Side chain changes in a minibinder against a Pleosporales protein

An arginine lies among the aromatic and aliphatic side chains of a largely helical surface, a positive charge in mostly oily surroundings. That surface belongs to the target, a transcription factor domain-containing protein from Pleosporales, and a 63-residue minibinder is modelled against it. All structures and outcomes here come from computation, with variants compared by how their interfaces score, and none from experiment.

The target sequence, which may be one domain of the protein: MARIATIYHHLHAKLRLRKWSPTGVANFVFQADDQLADVIEHLPVHLQHCDDTSISNQQELQNRFPWIATQRTSLVIVLLYFRLAINRVLQVYWLEGSTNFARARAICLSSAVGVIRCATTGQEHFSRLRSWDFAMLIFSATVTLALEVRRVDDADPQLIEAIADSVQTLERVESQNNLAKEARRILDEMRLV

The starting binder sequence: MTLQKILDFINELIEDLRYFEDLAEKFRKAGKKRAARRLRSFVKSLRESMMYLKKKVEEAIAN

This is the structural model for those sequences.
């Protein structure tokens, strides 16, 4: 957690020092992503993947050791979110037509799909979505995907499916979570869904 | 998860709100003024909630 937040903080600190060219910004993004990937690589194996556990084994583990499933899911979501956020620094360029940042775009989009999938497929996702942080993370990932779907003519069906899952999740909890309610309304107003 | 790690996470989420502020400005310039205002109001509400929570965590660390 602290190392991940430090990587993100240092990236934005560097970007604020002066105006950088798109290539200069990209180099800082690549460096930050490399550092984050190194953090992920040195994690214990059972914390590296949200869907690492089989569905049947996941249910039994959650019944016996509920903190293990919750801790792993939360860490995976945070890792994916910061990977999304780091690479999303370059989104402005590919939304404006640049073809130079395809790797960052791919990482950004796959990380956004991962955030939504982890947040929506857990058994206790409903109770987690009552907190403002999960609603914000889901909203942020959904906006990222929706802008990509609008950018291209034939968007990857996985992006469209993830957007639908996120909107359904926000709708399910909006009576209990004002941030989810406002997030869904913003998505409607922007015609992103 | 320690209180310091929670504080670090809150600080980085506050920084990430800039993404939505920039998006709101893009929508304003594109003529989607209502969407831009809603997004700015949402960001302001999130920032206030995050700043309040940040203050509570800082107080807990200090005590």
């Amino acid at each position: 957690m602290a190392r991940i937040a430090t990587i993100y903080h240092h990236l934005h600190a560097k970007l604020r020092l002066r105006k950088w060219s798109p290539t200069g910004v990209a180099n800082f993004v690549f460096q930050a992503d490399d550092q984050l990937a190194d953090v992920i690589e040195h994690l214990p194996v059972h914390l590296q993947h949200c869907d690492d556990t089989s569905i049947s084994n996941q249910q039994e583990l959650q019944n016996r050791f509920p903190w293990i499933a919750t801790q792993r899911t939360s860490l995976v979501i945070v890792l994916l979110y910061f990977r999304l956020a780091i690479n999303r620094v370059l989104q402005v360029y590919w939304l404006e037509g640049s073809t130079n940042f395809a790797r960052a775009r791919a990482i950004c989009l796959s990380s956004a799909v991962g955030v939504i999938r982890c947040a929506t497929t857990g058994q206790e996702h409903f109770s987690r979505l009552r907190s403002w942080d999960f609603a914000m993370l889901i909203f942020s990932a959904t906006v990222t995907l929706a802008l990509e779907v609008r950018r291209v003519d034939d968007a990857d069906p996985q992006l469209i499916e993830a957007i639908a899952d996120s909107v359904q999740t926000l709708e399910r909890v909006e009576s209990q979570n004002n941030l989810a309610k406002e997030a869904r309304r913003i998505l409607d107003e922007m015609r992103l869904v | 998860m320690t209180l310091q790690k929670i504080l670090d996470f809150i600080n980085e989420l506050i920084e990430d709100l800039r993404y939505f502020e920039d998006l709101a400005e893009k929508f304003r310039k594109a003529g989607k003024k209502r969407a831009a205002r809603r997004l700015r109001s949402f960001v302001k509400s999130l920032r206030e909630s995050m700043m309040y929570l940040k203050k509570k965590v800082e107080e807990a660390i200090a005590n």

The arginine is target R88, and it faces the binder's first helix. The second helix runs past target E189, F139 and W132. Each variant is made from and compared with the baseline, the best design so far, which at first is the starting binder.

The change R38Y, in the binder's second helix, scores below the baseline and is dropped. Binder R38 rests against target E189, whereas the tyrosine variant has no reliably predicted binding mode. A flexible, positive side chain probably suits this acidic neighbour better than a neutral ring does.

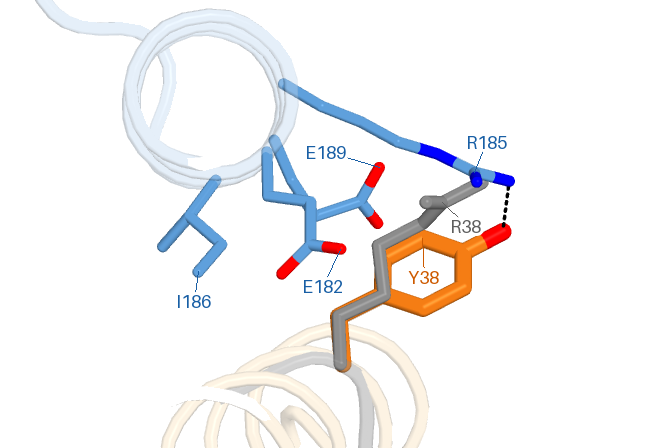
Binder change R38Y is shown with the old side chain in gray, the new one in orange, and target E182, R185, I186 and E189 in blue. Dashes in these pictures mark polar contacts in a single prediction; the text counts only contacts that most of the models share.

Together, E15N and K26V score below the baseline, and neither is kept. In the first helix, binder E15 lies against target Y8 and H12 and forms a salt bridge with R16, while binder K26 only grazes target V92. The variant cannot be placed with confidence. Losing the salt bridge is a plausible cause, but the two changes cannot be separated.

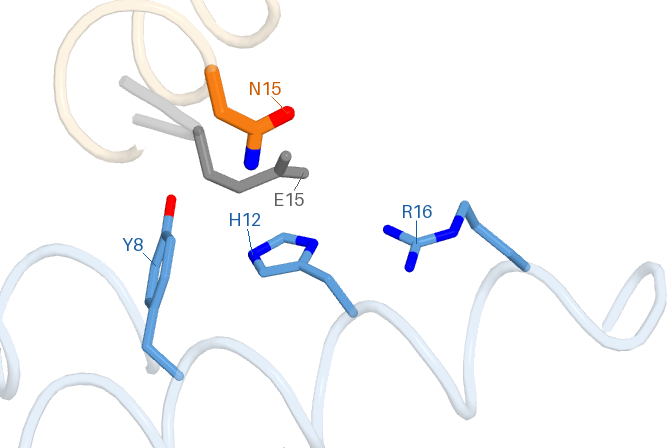
Binder change E15N is shown with target Y8, H12 and R16.

With E12V, the design scores far above the baseline and replaces it. Binder E12, in the first helix, sits among target A5, Y8, H9 and F82 and hydrogen bonds to the H9 backbone. Valine gives up that bond but keeps the same neighbours, which suggests that this largely nonpolar recess prefers a compact hydrophobic group to a charge. Nearby, binder F9 trades target M1 for L137, binder L13 reaches target Y81, and binder D16 gains a backbone hydrogen bond with target Y8.

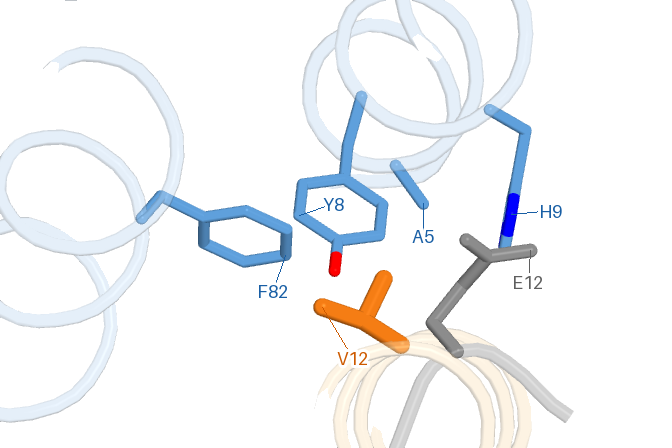
Binder change E12V is shown with target A5, Y8, H9 and F82.

L39Y puts the score far below the baseline, so leucine stays. In the baseline, this second-helix residue touches target F139. Tyrosine also reaches target I186 and M190, but binder F27 loses target M190 and binder R34 loses its salt bridge to target E189. The larger ring appears to make its contacts at its neighbours' expense.

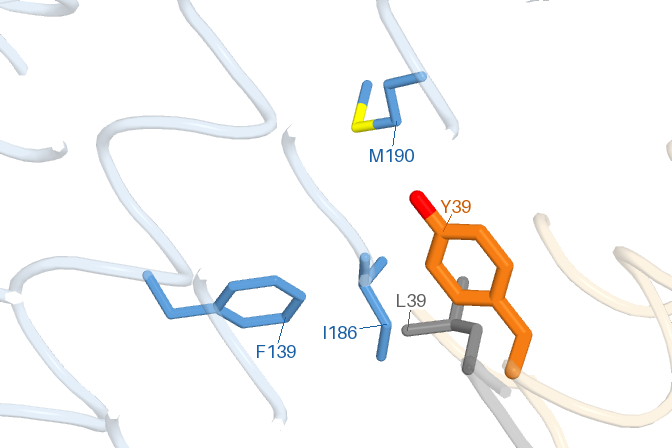
Binder change L39Y is shown with target F139, I186 and M190.

The Y19Q variant scores below the baseline and is set aside. Binder Y19, in the first helix, lies against target R88 and hydrogen bonds to Q91. Glutamine instead hydrogen bonds to target R88 and S140, while contacts elsewhere with target V143 and L147 disappear. The new polar bonds seem a poor exchange for a ring covering the arginine.

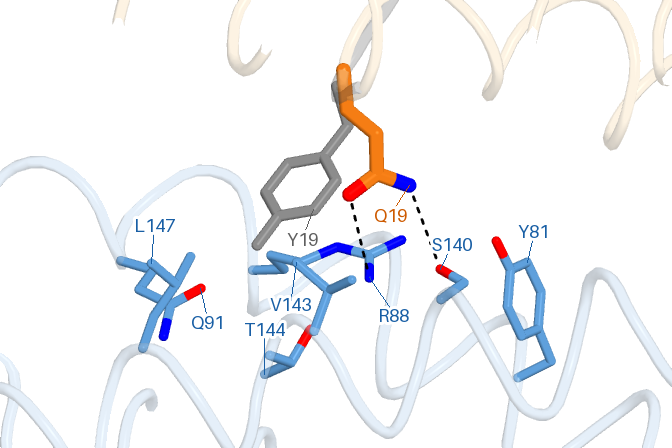
Binder change Y19Q is shown with target residues including R88, Q91, S140, V143 and L147.

F42M scores below the baseline, which keeps its phenylalanine. From the second helix, that ring spans target F139, L179, E182, A183 and I186. Methionine misses E182 and A183, and the salt bridge from binder R34 to target E189 also goes. A broad, rigid ring probably fills this patch better than a slender chain.

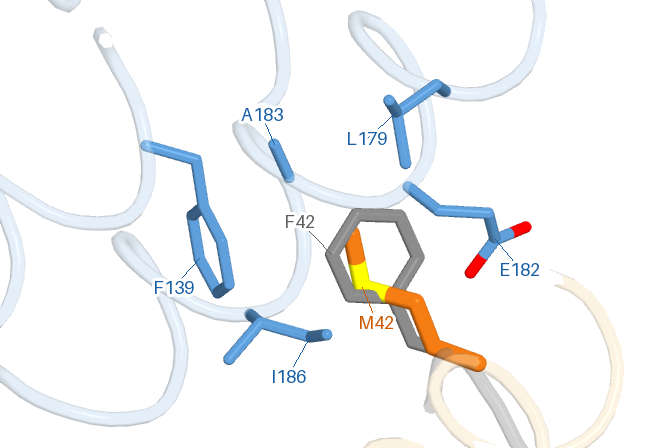
Binder change F42M is shown with target F139, L179, E182, A183 and I186.

A variant combining M1S and D16F scores far below the baseline and is discarded. Binder M1 only brushes target Q71 and V78, but binder D16, in the first helix, hydrogen bonds to target Y8 and Y81 and forms a salt bridge with R88. No dependable complex is predicted. A phenylalanine side chain can make none of those bonds, so it is the likelier cause, although the pair does not isolate it.

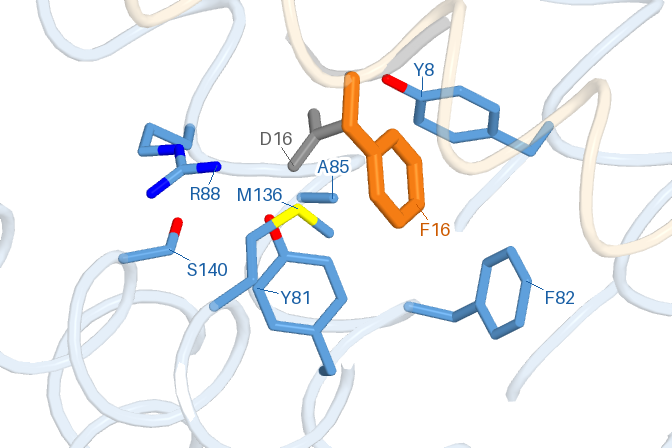
Binder change D16F is shown with target residues including Y8, Y81, F82 and R88.

K5E lifts the score above the baseline and is carried forward. Near the start of the binder's first helix, lysine and glutamate both touch target M1, so the contacts do not explain the gain. A negative charge might suit the target's amino terminus, or the beginning of the binder's own helix.

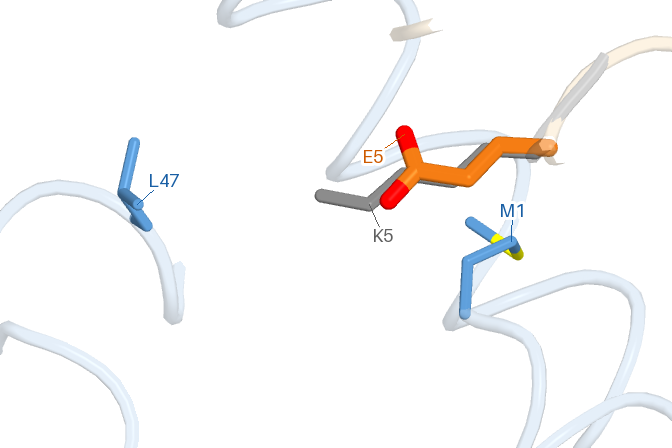
Binder change K5E is shown with target M1 and L47.

At the same position, E5T scores below the new baseline, and glutamate remains. Threonine still touches target M1, although binder M1 loses its own contact with that residue. Glutamate thus outscores both a positive and a neutral side chain, consistent with a preference for negative charge.

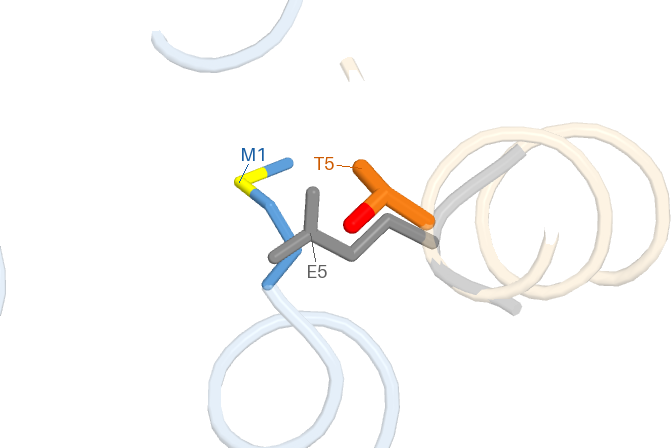
Binder change E5T is shown with target M1.

The M50Y variant scores about level with the baseline and is not adopted. Binder M50, in the second helix, touches target W132 and M136, while tyrosine touches only M136. The position appears to have some tolerance, since the lost contact carries no clear cost.

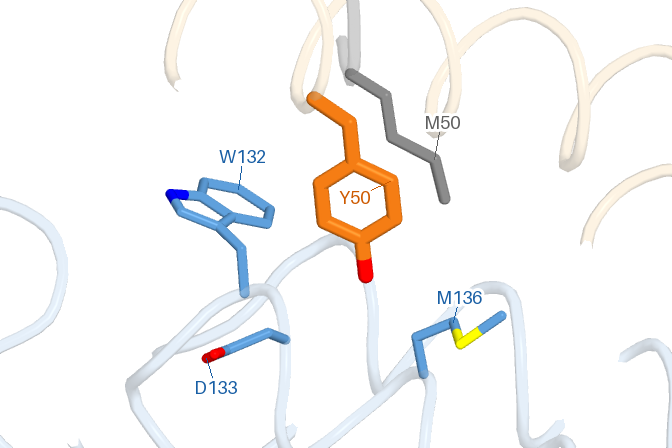
Binder change M50Y is shown with target W132, D133 and M136.

D16Y scores far below the baseline, and aspartate is retained. The variant has no trustworthy placement on the target, and here a single change is responsible. The likely reason is that a bulky, neutral ring can neither pair with the charge of target R88 nor reproduce the carboxylate's hydrogen bonds to target Y8 and Y81.

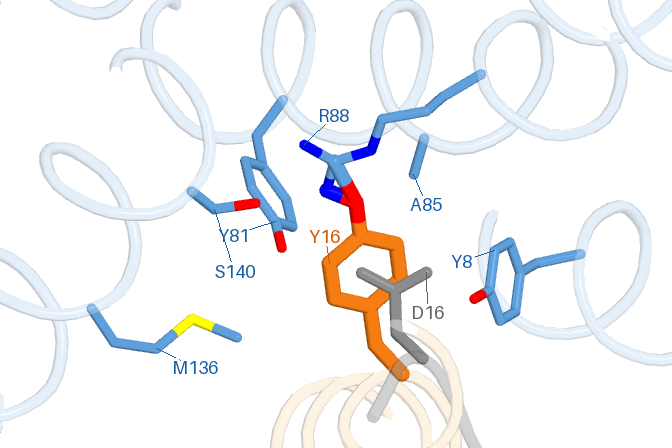
Binder change D16Y is shown with target residues including Y8, Y81, A85 and R88.

With F27L, the score is essentially unchanged, so the baseline stands. Either side chain reaches from the binder's first helix to target M190, and the distant contact between binder M1 and target M1 lapses. A smaller hydrophobic group evidently serves about as well as phenylalanine here.

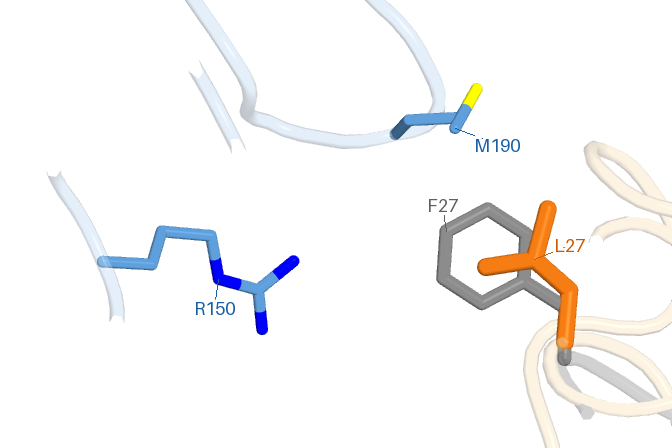
Binder change F27L is shown with target R150 and M190.

L53N scores above the baseline and becomes part of it. Both leucine and asparagine lie against target W132 from the binder's second helix, and binder F20 gains a contact with target M136. A polar amide may be more comfortable at this edge of the interface, but the local contacts leave the reason open.

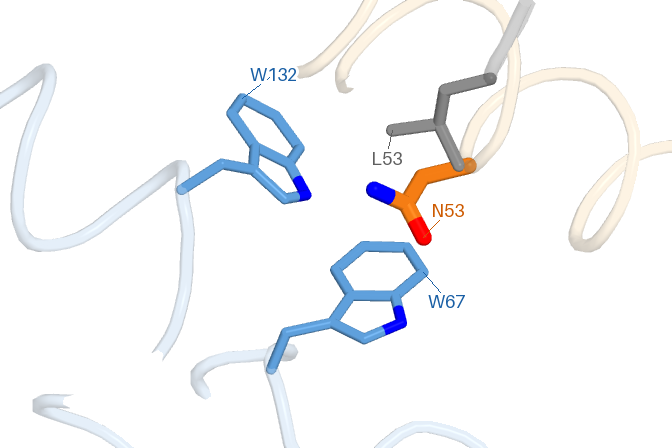
Binder change L53N is shown with target W67 and W132.

Pairing D16W with A35E gives a score far below the baseline, and both are rejected. How this variant would sit on the target is uncertain. Tryptophan removes the carboxylate that links target Y8, Y81 and R88, echoing the other aromatic replacements of binder D16. Binder A35, in the second helix, just reaches target E189, so glutamate there could add repulsion. The share of each change is unknown.

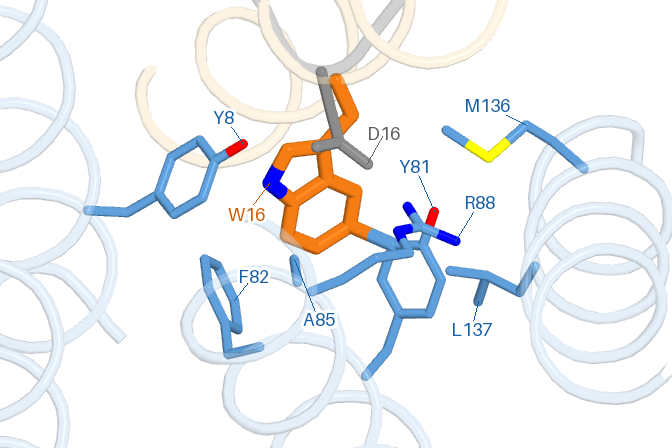
Binder change D16W is shown with target residues including Y8, Y81, F82 and R88.

The combination of F27W and A35L scores above the baseline, and both are carried forward. Binder W27 keeps the contact with target M190, while binder L35 settles against target E189 and M190, where alanine hardly reaches. Binder L23 gains target L147, although binder R38 loses its salt bridge to target E182 and its packing against E189. Fuller hydrophobic cover around M190 may outweigh those losses, but neither change can take the credit alone.

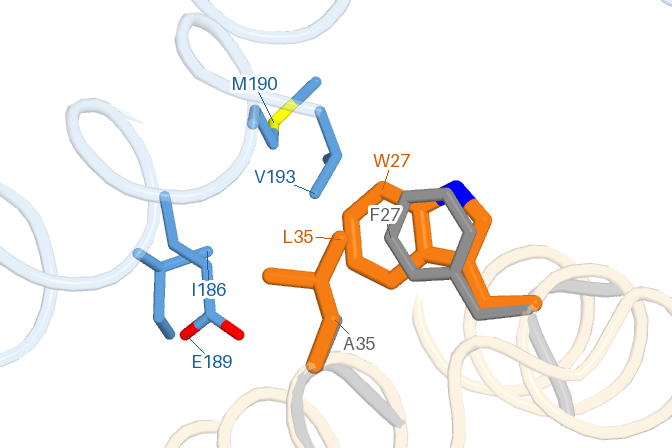
Binder changes F27W and A35L are shown with target I186, E189, M190 and V193.

Made together, V12L and L35A score below the baseline and are not kept. Binder L12 holds target Y8 and F82 but loses A5 and H9, which valine touches. Binder A35 gives up target M190 and scarcely meets E189, and binder L23 loses target L147. Packing thins at both positions, so either change could be responsible.

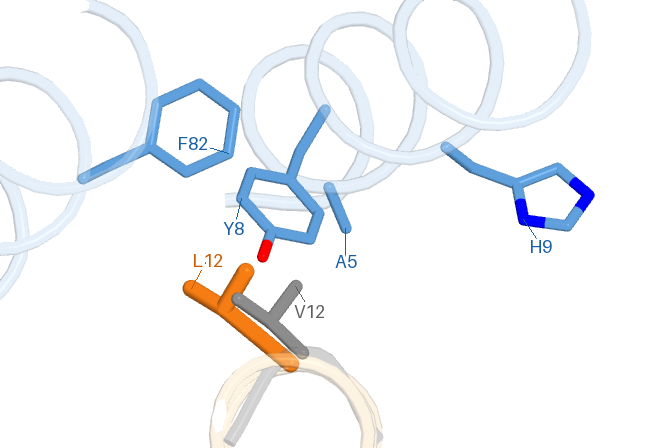
Binder change V12L is shown with target A5, Y8, H9 and F82.

L39W scores below the baseline, leaving leucine in place. Tryptophan extends beyond target F139 to V143, I186 and M190, but binder L35 loses its hold on M190. As with tyrosine at this position, a large ring seems to displace useful neighbouring contacts.

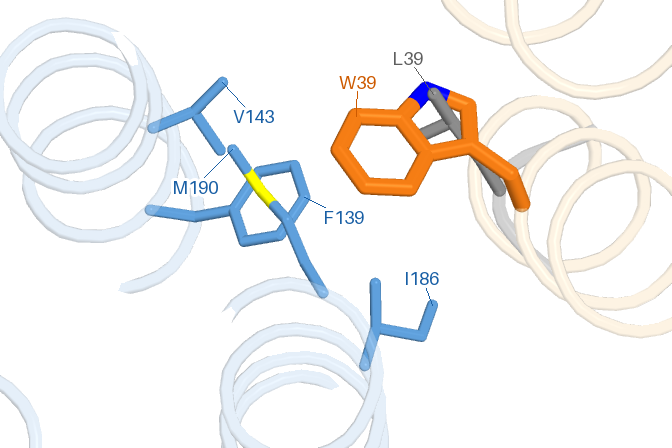
Binder change L39W is shown with target F139, V143, I186 and M190.

The best design of the series carries K5E, E12V, F27W, A35L and L53N. It scores far above the starting binder, and its interface is predicted with confidence.

Its sequence is: MTLQEILDFINVLIEDLRYFEDLAEKWRKAGKKRLARRLRSFVKSLRESMMYNKKKVEEAIAN

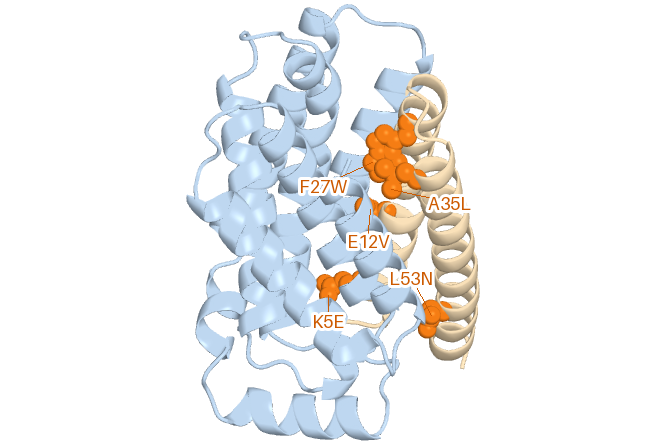
The whole final complex is shown with the target in pale blue, the binder in pale orange, and the side chains that differ from the start as orange spheres.

For this target, the predictions favor a polar centre flanked by closely fitted hydrophobic groups. At the centre, binder D16 bonds to target Y8, Y81 and R88, while binder Y19 covers that arginine and hydrogen bonds to target Q91. On one side, a compact valine at binder position 12 suits the recess by target A5 and F82. On the other, the patch around target F139 favors leucine at binder position 39 and phenylalanine at 42, and binder W27 and L35 are favored as a pair over target M190. At the edges, the predictions prefer glutamate at binder position 5 and asparagine at 53, for less certain reasons.

The predictions disfavor aromatic rings at binder positions 16, 38 and 39, a glutamate at 12, and the exchange of the rings at 19 and 42 for glutamine and methionine. Added bulk is expected to help binding where it fills open space, and to harm it where it crowds a well-placed neighbour or removes the aspartate that meets target R88.